Mutating a minibinder against a bacterial nucleotide pyrophosphohydrolase

The target is a bacterial nucleotide pyrophosphohydrolase: MMNSIQRKVDRFTTVHELQVSAVVSLLDLVSEVGELCKEYLVETNYGRKENSGKSIRIDNEMGDVVYSLAVVGNCLGVDFEHCLDLALDKYEQRLSAGGHPGSNQVD

The starting minibinder is: GNEERRRELQARISELLADFSAAAEKQFDTGIKLMKAEGDEEDKRLYDAYNDRMKELRDMVAEAERQIAAL

Computed backbone of the complex, before any changes:
């Protein structure tokens, strides 16, 4: 079952005939992450100041990343929420294994 | 024939993917330098140039895939 972000993007790409291969979708994702990083660099004056606040440009680039990731997910036939649950369960187990006796009681 | 053309396009895609990977690695290294405030104006231009190259390479891969599909 695809989550709502993936369904929204699937409808958009289907309506506009924007389907691409899994390979191309992955290349798109990498390039969009690069653009998001560029916006952060611009906002922080290329490492010379702290981020002074959120900007609409970050929202736009984040949206491009979310879109591109959803296209990848749809190409690969995975569900974001299921994949996230698997990752979080894995991270929880690692944190529990690295803890002391009190942490093991949470396992 | 079509089989030879398919092999040429597949080899071209492999080459383009290697070029994409190299550009992405250089962009990452440049980005880290810039985030540390260790970059100059040329580094800023290089970061953007690597990103533009990645987009160009992505388009070339998509075109090669379309040509394979048309065989």

Every structure and effect on binding described here is computed, not measured.

The first candidate puts proline in place of the binder's Met35, which rests against target Cys37 and Leu41, and tryptophan in place of loop residue Gly39, whose backbone hydrogen-bonds to target Arg48. Predicted affinity is much lower, and no reliable complex emerges. Proline may disrupt the first helix, and the loop may need glycine's flexibility. The starting design remains the running best.

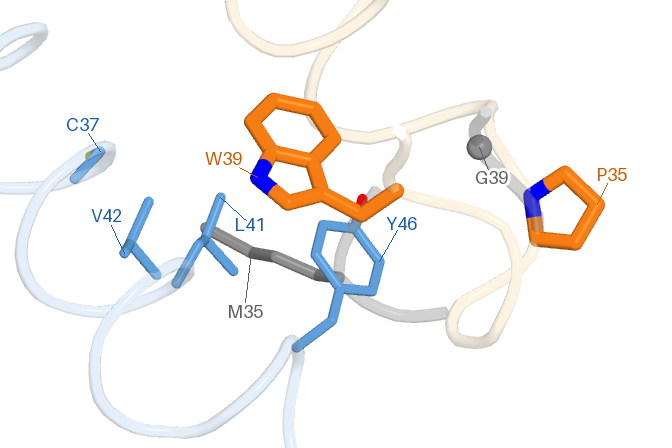
Binder mutations Met35 to proline and Gly39 to tryptophan, with old side chains gray, new ones orange, and target Cys37, Leu41, Val42 and Tyr46 blue. Only one of the repeated predictions is pictured each time, with dashes for its possible hydrogen bonds; some don't hold up in repeat predictions, and the text doesn't count them.

Next, leucine replaces Phe20, which touches target Leu27 and Val30, and arginine replaces Lys44, which lies against target Tyr46 and near the like-charged Arg48. The pair is predicted to weaken binding greatly. The binding mode is uncertain, but leucine may cover the hydrophobic patch less well, and arginine retains the potential repulsion.

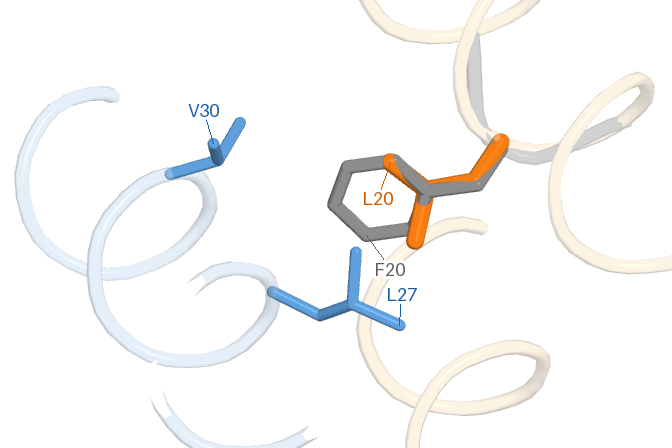
Leucine in place of Phe20, with target Leu27 and Val30.

Another candidate has isoleucine in place of Phe20, serine in place of Gly31, which grazes target Leu41, and aspartate in place of Glu65, which hydrogen-bonds to target Ser21. It is expected to be a far weaker binder, with no dependable placement. The missing ring or aspartate's shorter reach could contribute.

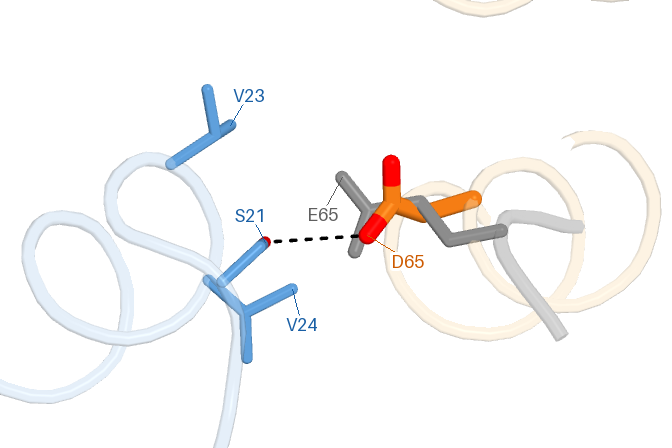
Aspartate in place of Glu65, with target Ser21, Val23 and Val24.

Valine in place of Ala37, a loop residue touching target Gly47, is combined with glutamine in place of Lys44. Predicted affinity is lower. Both keep their partners, and the charge clash disappears, but binder Gly39 loses its hydrogen bond, and binder Tyr47 and Asp48 lose packing against target Leu41 and Lys38, respectively. A shifted loop may outweigh the electrostatic relief.

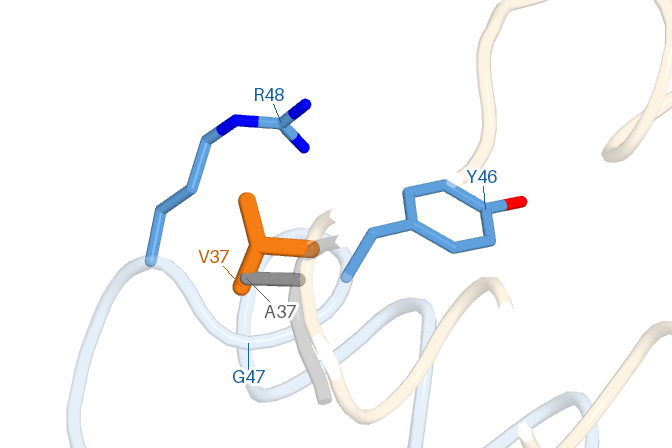
Valine in place of Ala37, with target Tyr46, Gly47 and Arg48.

Valine now replaces Phe20, and tryptophan replaces Val61, a second-helix residue that also meets target Leu27. This is predicted to impair binding. Trp61 additionally reaches target Val23, but Val20 misses target Val30, and binder Leu17 leaves Leu27. Bulk added on one helix apparently does not make up for coverage lost on the other.

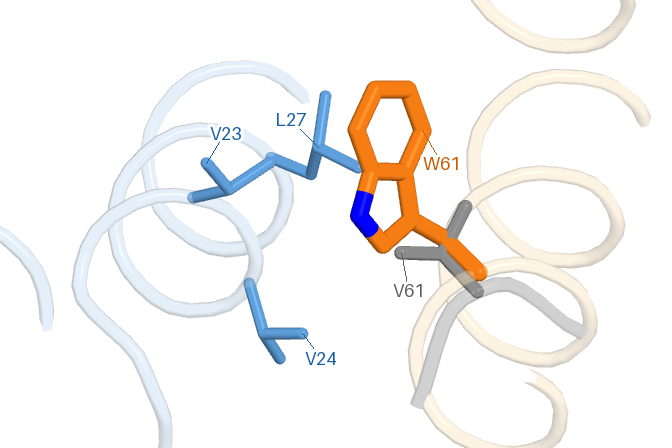
Tryptophan in place of Val61, with target Val23, Val24 and Leu27.

Threonine in place of Leu34, which contacts target Leu41 and Tyr46, comes with serine in place of Ala37 and aspartate in place of Glu65. The set is predicted to be strongly deleterious, and the model cannot settle on a complex. Small polar side chains may suit this largely nonpolar surface poorly.

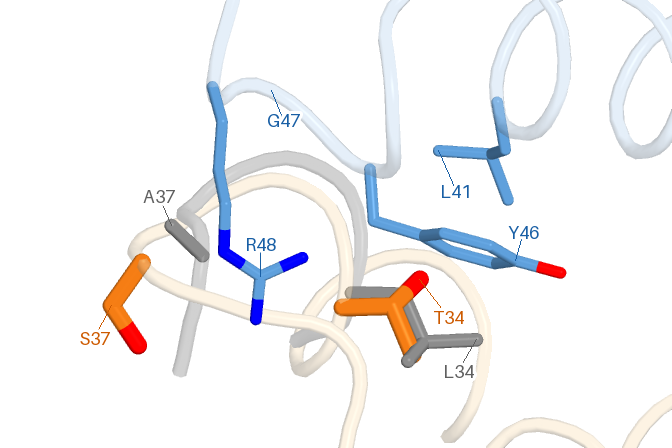
Threonine and serine in place of Leu34 and Ala37, with target Leu41, Tyr46, Gly47 and Arg48.

The next candidate carries asparagine in place of Phe20 and leucine in place of Gly31. Predicted affinity is far lower, again without a trustworthy structure. An amide is a poor match for target Leu27 and Val30, and leucine may not fit the space glycine leaves.

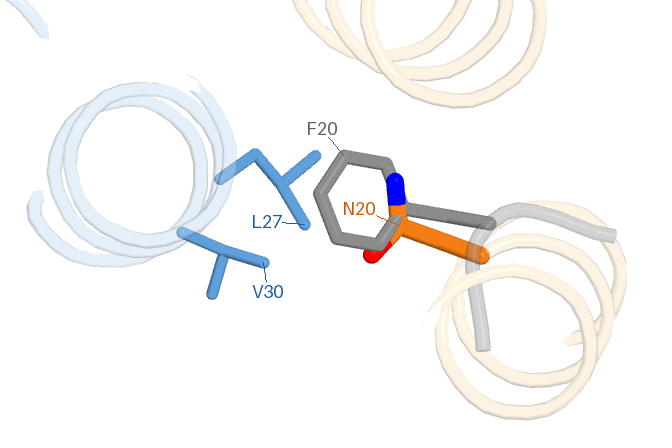
Asparagine in place of Phe20, with target Leu27 and Val30.

Tyrosine in place of Phe20 accompanies tryptophan in place of Tyr47, which touches target Gly34, Lys38 and Leu41 and hydrogen-bonds to the Gly34 backbone. A weaker binder is expected. Tyr20 keeps the ring's contacts and adds hydrogen bonds to target Ser31 and the Leu27 backbone. Trp47, however, loses the hydrogen bond and Leu41, and binder Asp48, Lys55 and Arg58 lose some packing. The larger ring may unseat the second helix.

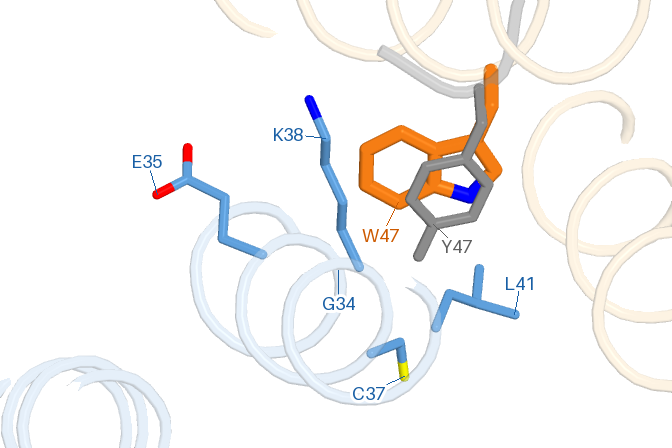
Tryptophan in place of Tyr47, with target Gly34, Lys38 and Leu41.

Isoleucine then replaces Leu17, which touches target Leu27, and threonine replaces the binder's Ser21, which has no stable partner. Predicted affinity is higher, and this candidate becomes the running best. Ile17 meets target Val23 instead of Leu27, while Thr21 makes no lasting contact. The new packing may help, though the two effects cannot be separated.

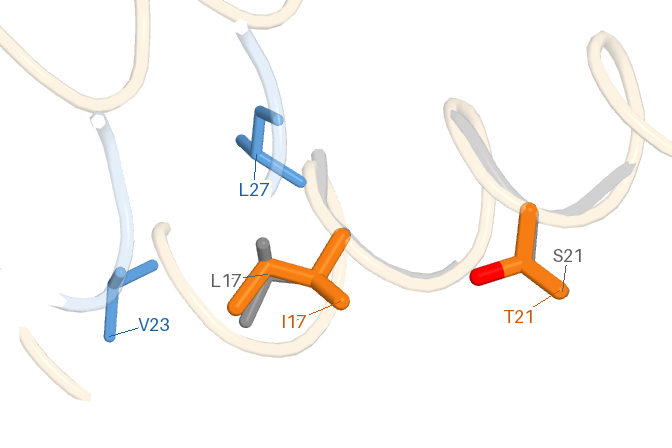
Isoleucine and threonine in place of binder Leu17 and Ser21, with target Val23 and Leu27.

On this background, leucine returns in place of Ile17, glutamate replaces Ala49, which has no steady target contact, and glycine replaces Asn51, which hydrogen-bonds to target Glu35. The combination is predicted to strengthen binding and becomes the running best. Leu17 now spans target Val23 and Leu27, a possible source of the gain. Neither Glu49 nor Gly51 holds a contact, and binder Asp48 and Lys55 lose packing but keep their salt bridges, so the contacts explain the result only partly.

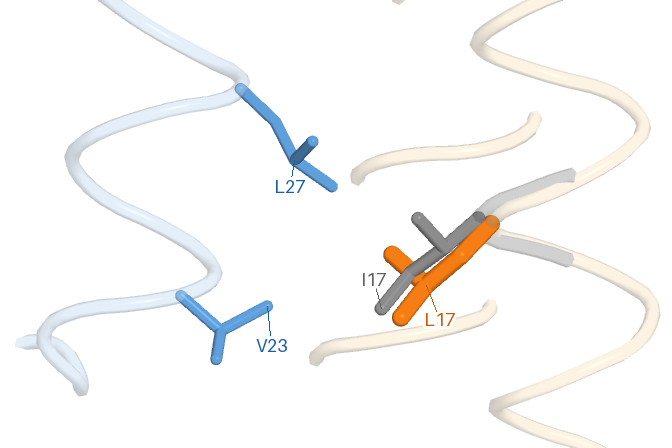
Leucine in place of Ile17, with target Val23 and Leu27.

Phenylalanine in place of Ala24, which only brushes target Val30, is paired with tyrosine in place of Leu34. This is predicted to impair binding severely. Phe24 settles against Val30 and Tyr34 keeps leucine's partners, but binder Met35 loses target Cys37, Tyr47 loses target Leu41, and the Gly39 hydrogen bond disappears. The rings may push their neighbors off the target.

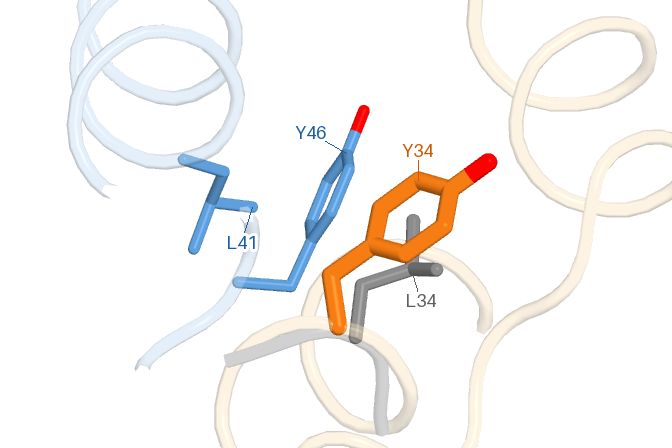
Tyrosine in place of Leu34, with target Leu41 and Tyr46.

Isoleucine replaces Leu34 next, while valine replaces Glu65, the partner of target Ser21. Predicted affinity is much lower. Ile34 keeps target Leu41 but not Tyr46, and Val65 has no side-chain group for hydrogen bonding. Binder Val61 and Ala62 gain contacts, but Met35 and Ala37 lose some, suggesting that leucine's shape helps seat the loop end.

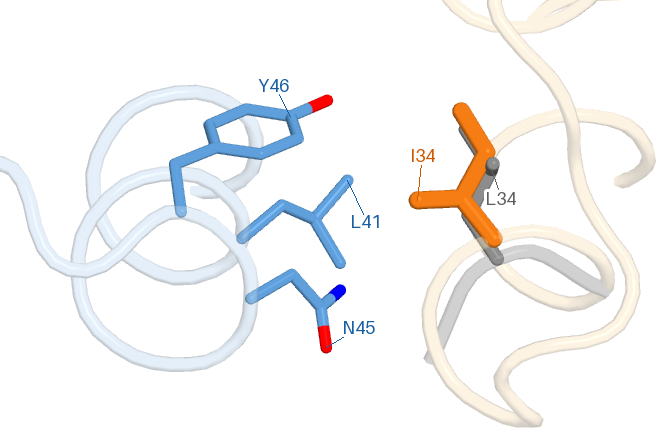
Isoleucine in place of Leu34, with target Leu41, Asn45 and Tyr46.

A further candidate has methionine in place of Leu17, isoleucine in place of Leu34 and leucine in place of Tyr47, each at a site of hydrophobic contact. It is expected to be a much weaker binder. Met17 reaches only target Val23, and Leu47 scarcely meets target Lys38 and Leu41 and loses the hydrogen bond. Ile34 keeps both partners this time, yet binder Met35, Ala37 and Gly39 lose contacts. Poorer fit at several sites probably adds up.

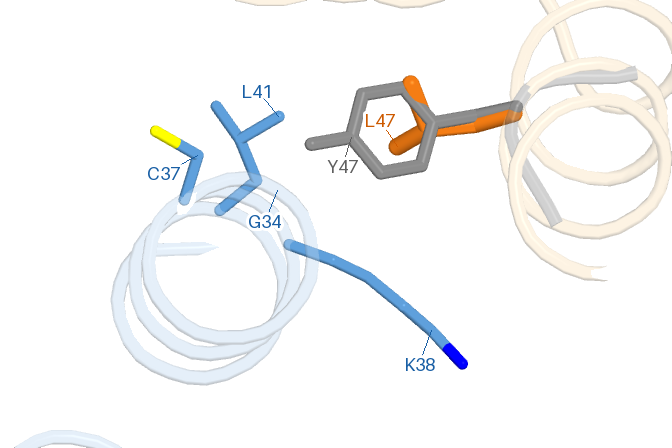
Leucine in place of Tyr47, with target Gly34, Lys38 and Leu41.

Isoleucine, leucine and tyrosine replace Gly39, Lys44 and Glu65, which contact target Arg48, Tyr46 and Ser21, respectively. The predicted effect is strongly deleterious, and no credible arrangement is found. As with tryptophan earlier, a bulky residue at 39 may distort the loop, though the other mutations could also be responsible.

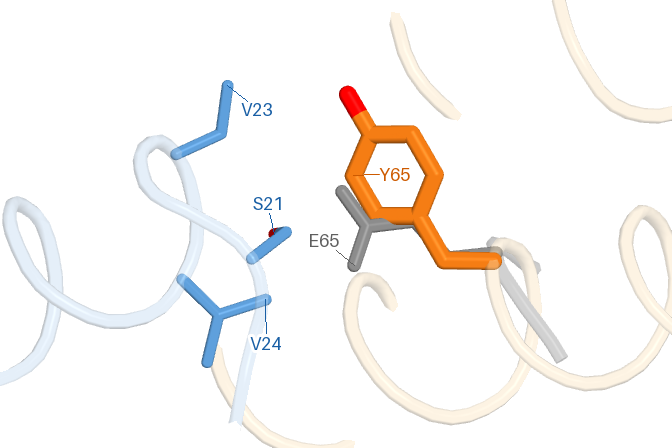
Tyrosine in place of Glu65, with target Ser21, Val23 and Val24.

Tyrosine in place of Ala37, beside target Gly47, joins proline in place of Val61, beside target Leu27. These are predicted to weaken binding sharply. Tyr37 adds target Tyr46 and Pro61 keeps Leu27, but the Gly39 hydrogen bond is lost. Binder Arg58 leaves target Val24 and picks up target Ser31 and Glu32, perhaps because proline bends its helix.

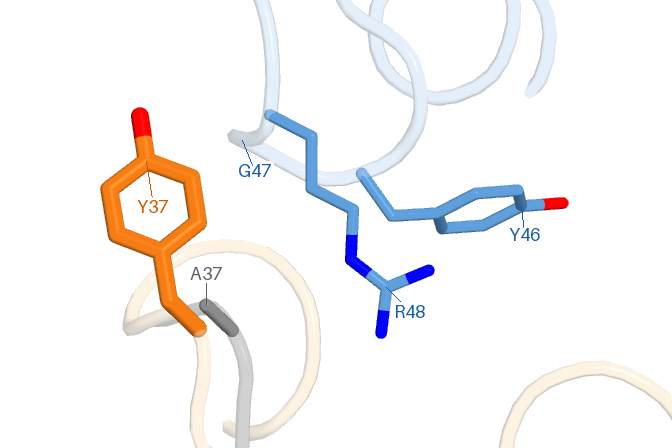
Tyrosine in place of Ala37, with target Tyr46, Gly47 and Arg48.

Arginine replaces Gln27, which skims target Gly34, phenylalanine replaces Tyr47, and lysine replaces Arg58, which lies across target Val24 and Leu27 and forms a salt bridge with Asp28. Predicted affinity is far lower. Lys58 preserves these contacts, and Arg27 gains a salt bridge to target Glu35. Phe47, lacking the hydroxyl, loses the hydrogen bond to Gly34, a plausible cause, although binder Leu17 also loses target Val23.

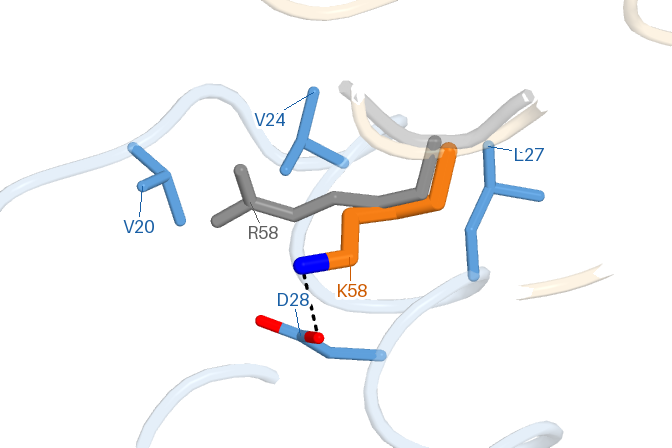
Lysine in place of Arg58, with target Val24, Leu27 and Asp28.

Valine in place of Met35, the neighbor of target Cys37 and Leu41, comes with tryptophan in place of Glu65. A far weaker binder is expected. Val35 loses Cys37 and hardly reaches Leu41, while Trp65 trades the hydrogen bond to target Ser21 for contact with Val23. Methionine's length and glutamate's polarity may both matter.

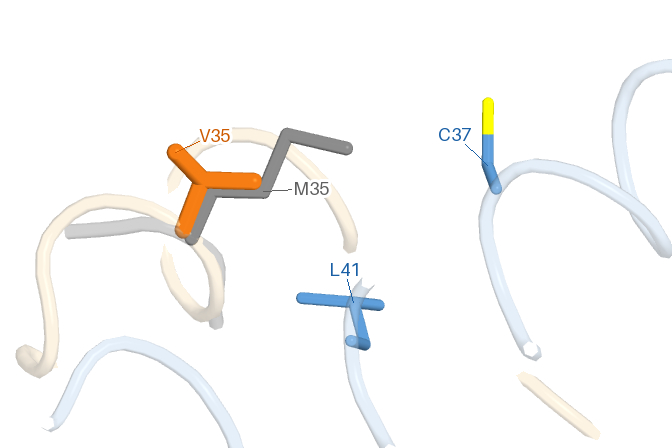
Valine in place of Met35, with target Cys37 and Leu41.

Asparagine replaces Tyr47, tryptophan replaces Asp48, which forms a salt bridge with target Lys38, and methionine replaces Arg58. The set is predicted to impair binding greatly. Trp48 lies against Lys38 and hydrogen-bonds to target Tyr46, but the salt bridges at 48 and 58 vanish, and Asn47 makes only glancing contact. The new interactions probably cannot compensate for losing the charge pairs and the tyrosine.

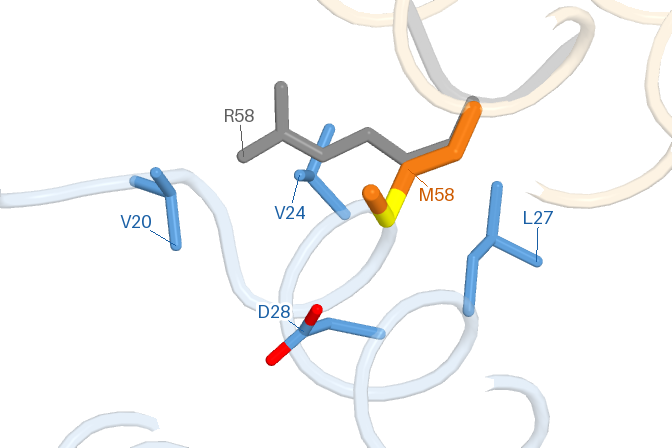
Methionine in place of Arg58, with target Val24, Leu27 and Asp28.

The best design overall has threonine in place of Ser21, glutamate in place of Ala49 and glycine in place of Asn51. Its interface is confidently modelled, and its predicted affinity is much higher than the starting design's. None of these new residues steadily touches the target, so their benefit may be indirect.

Its sequence is: GNEERRRELQARISELLADFTAAAEKQFDTGIKLMKAEGDEEDKRLYDEYGDRMKELRDMVAEAERQIAAL

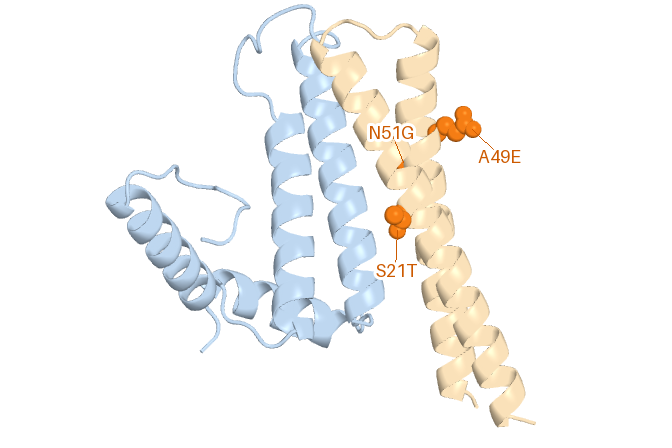
The final complex, with the target pale blue, the binder pale orange and side chains that differ from the start as orange spheres.

Because mutations always came in groups, preferences at single positions are inferences. The predictions favor hydrophobic binder residues over target Val23, Leu27 and Val30: Leu17, Phe20, Met54 and Val61. Around target Cys37, Leu41 and Tyr46, they favor Leu34 and the long Met35, followed by small loop residues, Ala37 and Gly39, that keep the backbone near target Arg48. Binder Tyr47 supplies both a ring for target Lys38 and Leu41 and a hydroxyl for the Gly34 backbone.

The favored polar pairings are binder Asp48 with target Lys38, Lys55 with Glu35, Arg58 with Asp28, and Glu65 with Ser21. The predictions argue against proline in the helices, bulk in the loop, smaller residues at 20 and 35, and giving up the hydrogen bonds at 47 and 65 for extra contacts elsewhere.